# Changing an antibody Fv against a DUF5753 domain

The target is a DUF5753 domain-containing protein from Actinospica acidithermotolerans.

Target sequence: MVHTVRLVGADVSLIRLHRSGSNPSRWRQEHLEVVLDSSDLFAELCGGCGLPMLERIDPYGSLMLSSAEMDQFVTELSGLRQREKARFSGELFDRIEQLARRCSADSDLQLRIDGD

Starting Fv, each chain numbered sequentially: VH: QVQLVQSGAEVKKPGASVKVSCKASGYTFLDYAMHWVRQAPGQGLEWMGTIIVNIALTNYAQKFQGRVSMTRDTSTSTVYMELSSLRYEDTAVYYCARAGYRDTGYEISLYISGNMYWGQGTLVTVSS VL: QSVLTQPASVSGSPGQSITISCTGTSSNIGYFDDVSWYQQHPGKAPKLMIYEVSKRPSGVSSRFSGSKSGNTASLTISGLQAEDEADYYCFSPSSNDEYVFGGGTKLTVL

A model of the two together, with the target as the first chain:
Amino acid sequence: MVHTVRLVGADVSLIRLHRSGSNPSRWRQEHLEVVLDSSDLFAELCGGCGLPMLERIDPYGSLMLSSAEMDQFVTELSGLRQREKARFSGELFDRIEQLARRCSADSDLQLRIDGD
Amino acid sequence: QVQLVQSGAEVKKPGASVKVSCKASGYTFLDYAMHWVRQAPGQGLEWMGTIIVNIALTNYAQKFQGRVSMTRDTSTSTVYMELSSLRYEDTAVYYCARAGYRDTGYEISLYISGNMYWGQGTLVTVSS
Amino acid sequence: QSVLTQPASVSGSPGQSITISCTGTSSNIGYFDDVSWYQQHPGKAPKLMIYEVSKRPSGVSSRFSGSKSGNTASLTISGLQAEDEADYYCFSPSSNDEYVFGGGTKLTVL
Repeated sequence: MVHTVRLVGADVSLIRLHRSGSNPSRWRQEHLEVVLDSSDLFAELCGGCGLPMLERIDPYGSLMLSSAEMDQFVTELSGLRQREKARFSGELFDRIEQLARRCSADSDLQLRIDGD
Repeated sequence: QVQLVQSGAEVKKPGASVKVSCKASGYTFLDYAMHWVRQAPGQGLEWMGTIIVNIALTNYAQKFQGRVSMTRDTSTSTVYMELSSLRYEDTAVYYCARAGYRDTGYEISLYISGNMYWGQGTLVTVSS
Repeated sequence: QSVLTQPASVSGSPGQSITISCTGTSSNIGYFDDVSWYQQHPGKAPKLMIYEVSKRPSGVSSRFSGSKSGNTASLTISGLQAEDEADYYCFSPSSNDEYVFGGGTKLTVL
């Protein structure tokens, strides 16, 4: 039997959450910007990386990270960047880091990471 | 076997803080939300707030705004409720209770479903 | 005083049916369909009996039913048994971005 190796990306979006006015536990998601993981590189590098936050990224699911989690996310992202510098495109990680720093600066923002 | 196991009873002085833990097992921790509910001796149930575990998104009852903090630790599958500036009136049993949520990409919402589980409760006594 | 008003106590004999009311306003019971009911025996955590007004969780006896009309939700227990003796609470979202419990009803089975 032939196995097809399926690579899937992990797209990173900056989200603003808005309260739904009449329901105590409803929030509307506004998608402000997305960084596409077109080459599947980010997803591949995060899988089994040994970094506690980045390992939570599921290429077949979704992960939301709060503004308060961005210091750890940026720290782990920087560590991953350094470890993988031979395979690394600086532009992809620079764009992801830029979204994370915007998220860190505004408690109403979240970072959403969606697999395929 | 879904379980919510809470930390043990605590005795605190007025003005102190307490942090109650609720360790989850038997299910995918990030797929759910957690309500916190308390019950003073001889009294009814009182909703304190909710955390959506995946994104740490909280909604607190206005009565507790500014004194309550709900957090989680994904590495230990544990939700925390911290109540500060404790008063005698805060003497109660504190419960965690699992709730559902939906994420459509456009809206996040909470709901009660038929598979709701409760922790065993944590007695917090505030006395001098 | 609770936002949702329940009778403080109700009683019934084995085999009878009883109904516990939960009266709110158009800002809670009257507006939302995510109304739930909880049973609590002394010293125990609450147990979900009814959700979404009238739905029963798996494992909850069909003797328990729920309904709503206007601003009042109702829990009905038919074929009353000694084990039904407990406190009962209703629970609803409210348009002030909170959830609210009723004050609770002690059911005594005589």

All structures and outcomes here are model predictions, untested by experiment.

## Round 1

Per the model, combining heavy-chain E107D and S109T with light-chain S94Y and Y99L probably impairs recognition of the target. Heavy-chain E107 lies against target R26 and forms a salt bridge with it, whereas the shorter aspartate pairs with target R28. Light-chain L99 loses the tyrosine's contact with target P24 and hydrogen bond to target S25. Either loss could matter, since the other two positions only graze the target. The starting design remains the baseline.

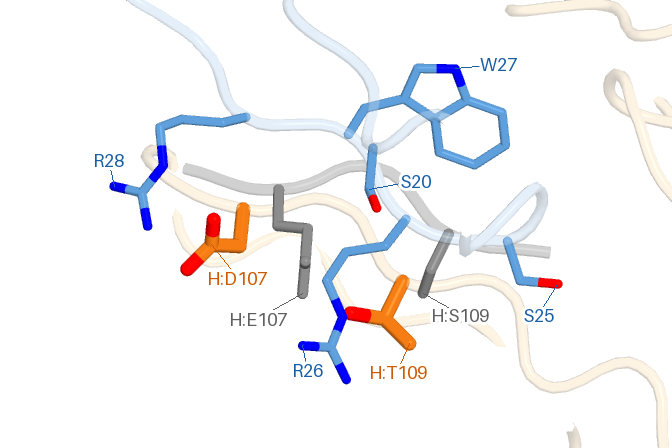
Heavy-chain E107D and S109T near target R26 and R28, with old side chains gray, new ones orange and target residues blue. Each close-up shows one of several predicted models, with close polar atoms joined by dashes; the text follows the consensus of the predictions, so the two can differ.

## Round 2

In the variant with heavy-chain D103Y and Y106F and light-chain F32G and D97T, the predicted interaction is greatly weakened. The model cannot place it reliably. In the baseline, heavy-chain D103 and light-chain D97 form salt bridges with target R112 and R19, and light-chain F32 rests against target N23. Removing both charges and the ring may explain the result. Nothing is kept.

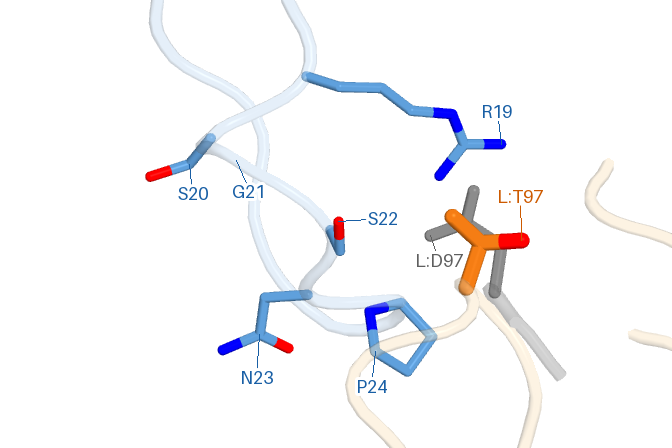
Light-chain D97T beside target R19 to P24.

## Round 3

Against the baseline, the heavy-chain G105A and L110N variant loses heavily on predicted affinity. Its position on the target is uncertain. Both original residues make backbone hydrogen bonds, G105 to target H31 and L110 to target S25. Alanine may restrict the loop, while polar asparagine seems a poor substitute for leucine against target W27. Both are discarded.

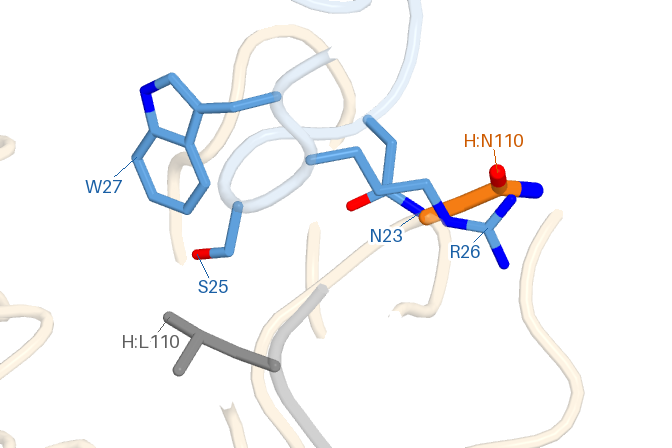
Heavy-chain L110N, laid onto the earlier pose, near target S25 and W27.

## Round 4

With heavy-chain D103T and E107N, predicted binding drops sharply. No dependable complex emerges. Neutral side chains cannot reproduce the salt bridges to target R112 and R26, which suggests that at least one of these CDR-H3 charges matters. The baseline stands.

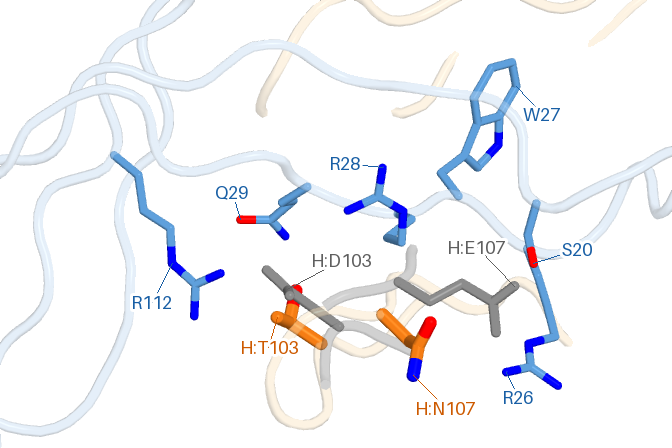
Heavy-chain E107N and D103T near target R26, Q29 and R112.

## Round 5

With heavy-chain N59P and D103E and light-chain Y31F and F32L, the modelled association seems to deteriorate. Heavy-chain E103 preserves the bonds to target Q29 and R112, heavy-chain P59 meets target W27, and light-chain L32 reaches target N23 and P24. However, the Fv shifts. Despite new hydrogen bonds elsewhere, heavy-chain I52, G105 and E107 lose contacts with target W27, H31 and R26, respectively, which may be the cost. The changes are dropped.

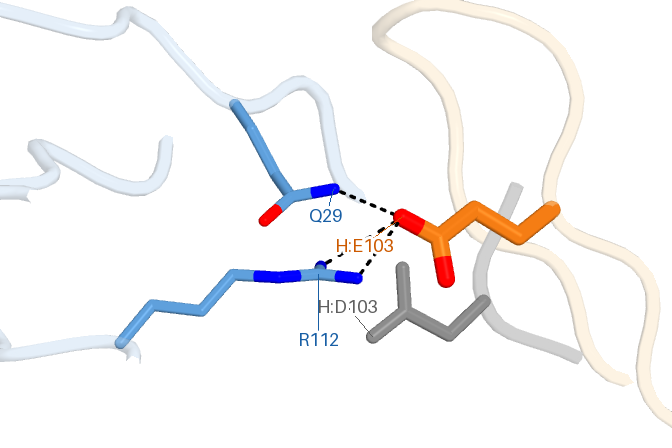
Heavy-chain D103E with target Q29 and R112.

## Round 6

Per the model, heavy-chain L30Y with N54M probably enhances recognition of the target. In CDR-H2, N54 only brushes the target, but the flexible, nonpolar methionine settles against target M64. Heavy-chain I55 and I108 gain nonpolar contacts too, although L57 loses target L17. Heavy-chain Y30, like the leucine, only skims target R56. Better hydrophobic packing is the likely explanation, though neither change is tried alone. This becomes the baseline.

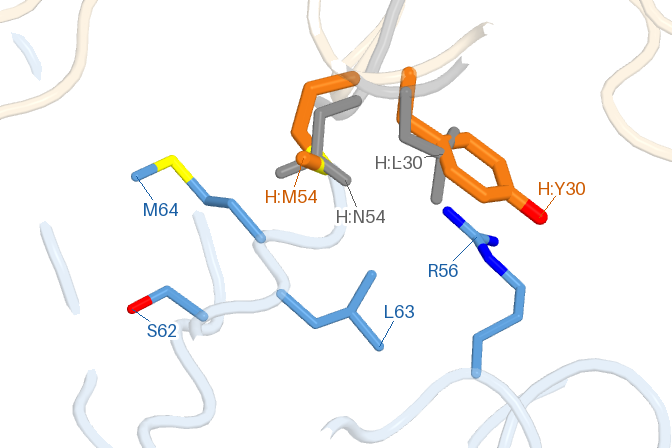
Heavy-chain N54M and L30Y near target R56, L63 and M64.

## Round 7

In the variant carrying heavy-chain I52E and light-chain S95T and Y99F, the computed interaction is much weaker. It has no trustworthy placement. Glutamate puts a charge where isoleucine meets target W27, and phenylalanine lacks the hydroxyl that bonds to target S25. Threonine also adds bulk beside target S22. Any of these could contribute, and none is retained.

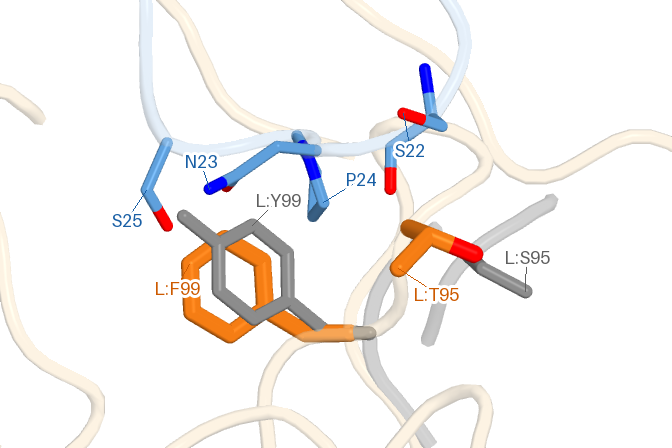
Light-chain Y99F and S95T, laid onto the earlier pose, beside target S22 to S25.

## Round 8

Against the baseline, the variant with heavy-chain G105H and S109T and light-chain P93H and S94F loses badly on predicted affinity. Heavy-chain H105 keeps its backbone bond to target H31 and adds a hydrogen bond to target R112, while light-chain H93 adds one to target S25. Heavy-chain I108 leaves target L17 and light-chain D97 leaves target G21, but the contacts do not explain so large a decline. The baseline is unchanged.

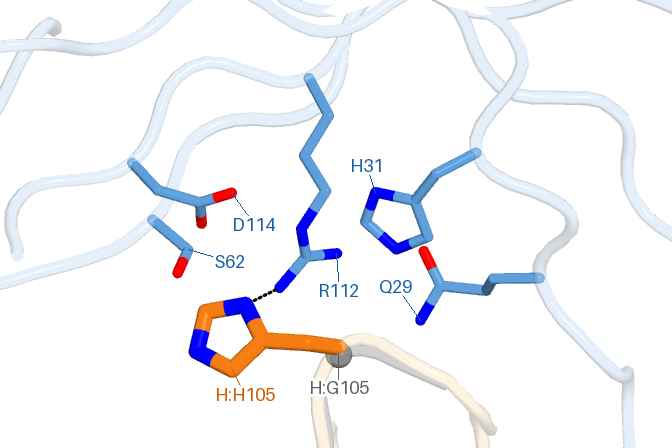
Heavy-chain G105H near target H31 and R112.

## Round 9

With heavy-chain I52L, T58P and L110F and light-chain Y31D, predicted binding goes up. Heavy-chain L52 and F110 both stay against target W27, and F110 keeps the backbone bond to target S25. Its aromatic ring may suit the tryptophan. Heavy-chain P58 gives up a backbone bond to target R19, but neighboring N59 gains a hydrogen bond there, and L57 recovers target L17. Light-chain D31 makes no lasting contact. Credit cannot be divided among the four, and all are carried forward.

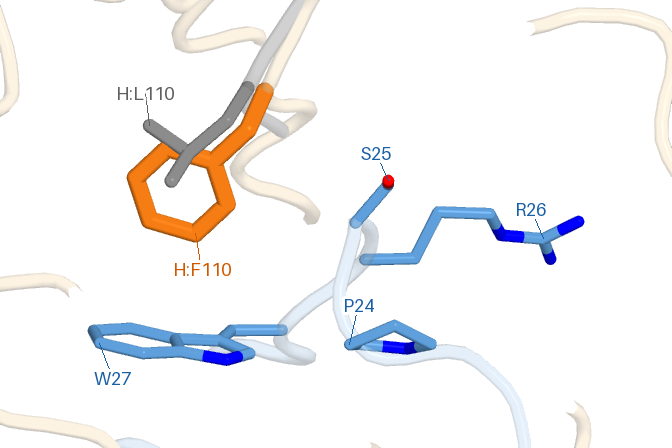
Heavy-chain L110F beside target S25 and W27.

## Round 10

With heavy-chain Y30D and F110A, the predicted association seems to deteriorate. Heavy-chain D30 replaces the tyrosine's contact with target R56 with a salt bridge. A110 retains its backbone bond but no longer covers target S25 and W27, and heavy-chain L52 and L57 lose contacts as well. The lost packing may outweigh the new charge pair. Neither change is adopted.

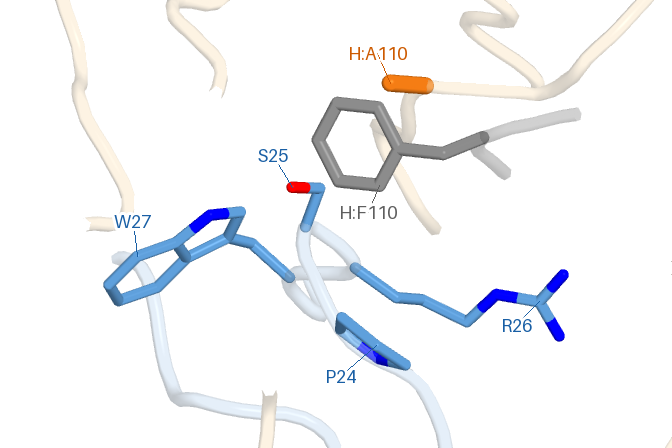
Heavy-chain F110A beside target S25 and W27.

## Round 11

Per the model, heavy-chain L52Y, I55P, E107L and I108D together probably impair recognition severely. The binding arrangement is unresolved. In the baseline, heavy-chain I55 lies across target M64, L65, S66 and Q110, which proline may be unable to do. Tyrosine may crowd target W27, leucine cannot form a salt bridge with target R26, and aspartate brings charge toward nonpolar target L17. The baseline stays.

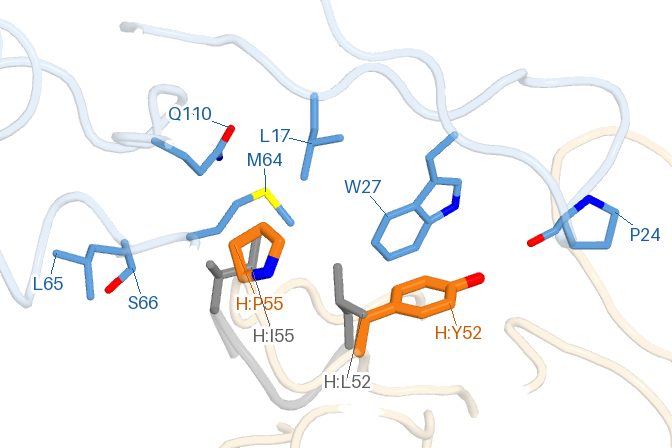
Heavy-chain I55P and L52Y, laid onto the earlier pose, near target W27 and M64.

## Round 12

In the variant with heavy-chain F110Y and light-chain F32L, D34Y and S94N, the modelled interaction is weakened. Heavy-chain Y110 still meets target W27 but loses the backbone bond to target S25, perhaps because its hydroxyl displaces the ring. Light-chain L32 stays against target N23 and Y34 reaches target P24, yet heavy-chain L52, L57 and N59 all lose contacts. The set is rejected.

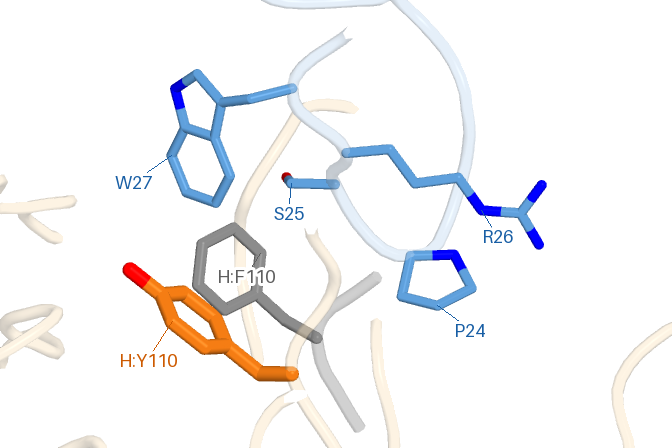
Heavy-chain F110Y near target S25 and W27.

## Round 13

Against the baseline, the heavy-chain L57M, A99I and Y106F variant wins on predicted affinity. M57 keeps the leucine's contacts with target L17 and W27. F106 retains the backbone bond to target Q29 but leaves target H31, and I99 has no persistent target contact. These contacts do not explain the gain. Y106F also appears in round 2, so that decline probably owes more to its companions. All three changes enter the baseline.

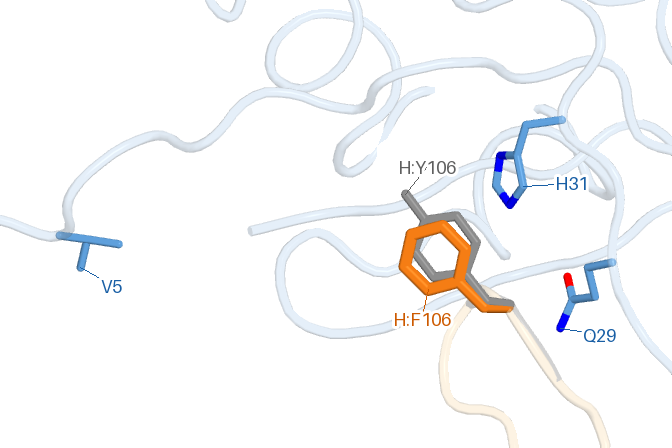
Heavy-chain Y106F near target Q29 and H31.

## Round 14

With heavy-chain D103W and light-chain E98M, predicted binding goes down steeply. Tryptophan spreads across target S62, L63, M64 and R112 but forfeits the hydrogen bond to target Q29 and the salt bridge to R112. Methionine reaches target P24 and S25, while light-chain P93 and D97 lose contacts. Added bulk apparently does not compensate, and both changes are set aside.

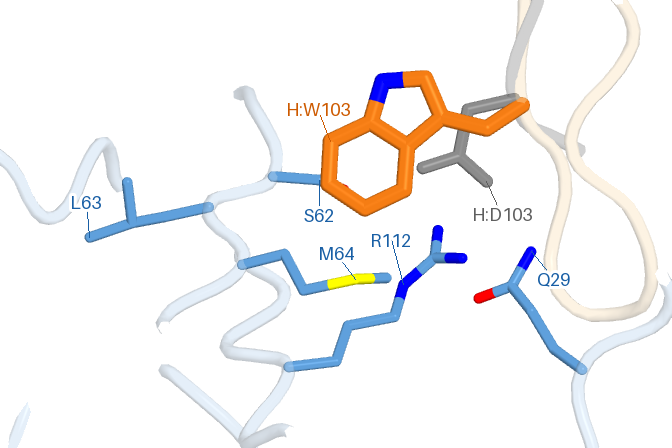
Heavy-chain D103W among target Q29, M64 and R112.

## Round 15

With heavy-chain I55G and light-chain F32R and D34G, the computed association seems to deteriorate greatly. Heavy-chain G55 makes backbone bonds to target M64 and Q110 but lacks the isoleucine's broad nonpolar contact. Light-chain R32 bonds to target S22 and N23, while heavy-chain R72 comes near the like-charged target R56. The new hydrogen bonds probably cannot offset these drawbacks. The baseline is retained.

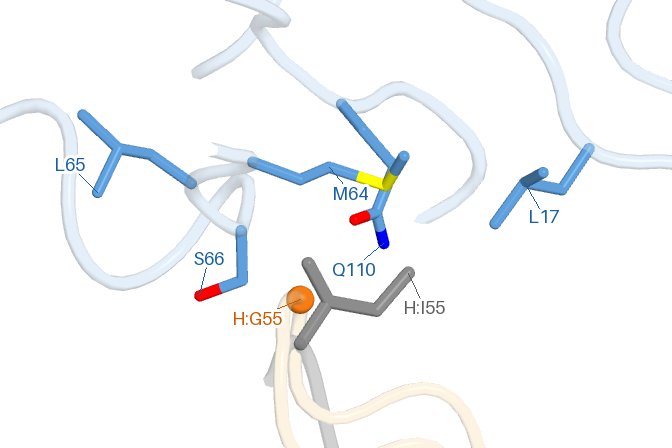
Heavy-chain I55G near target M64, L65, S66 and Q110.

## What the target favors

The best design comes from round 13 and combines the changes of rounds 6, 9 and 13. It is predicted to bind far better than the start, with a confidently modelled interface.

Final sequence: VH: QVQLVQSGAEVKKPGASVKVSCKASGYTFYDYAMHWVRQAPGQGLEWMGTILVMIAMPNYAQKFQGRVSMTRDTSTSTVYMELSSLRYEDTAVYYCARIGYRDTGFEISFYISGNMYWGQGTLVTVSS VL: QSVLTQPASVSGSPGQSITISCTGTSSNIGDFDDVSWYQQHPGKAPKLMIYEVSKRPSGVSSRFSGSKSGNTASLTISGLQAEDEADYYCFSPSSNDEYVFGGGTKLTVL

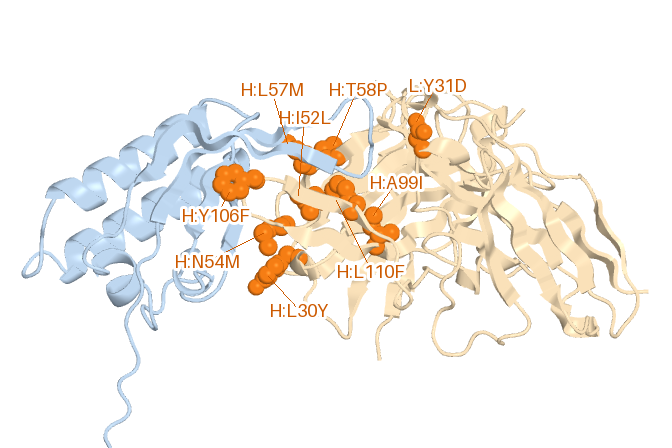
The final complex, with the target pale blue, the binder pale orange and changed side chains as orange spheres.

The predictions favor nonpolar side chains around target W27, L17 and M64, supplied by heavy-chain L52, M54, I55, M57 and F110. They also favor acidic heavy-chain D103 and E107 facing target R112 and R26, with framework R72 paired to target E69. CDR-H3 makes backbone bonds to target S25, W27, Q29 and H31, and glycine appears preferable at heavy-chain position 105. Light-chain F32, P93, D97 and Y99 hold the target loop from G21 to S25, with the tyrosine hydroxyl providing a hydrogen bond.

Because every variant combines changes, these preferences are inferences. The predictions argue against neutralizing the CDR-H3 acids, putting charge against the nonpolar patch, shrinking heavy-chain I55 or F110, and trading a salt bridge for bulk.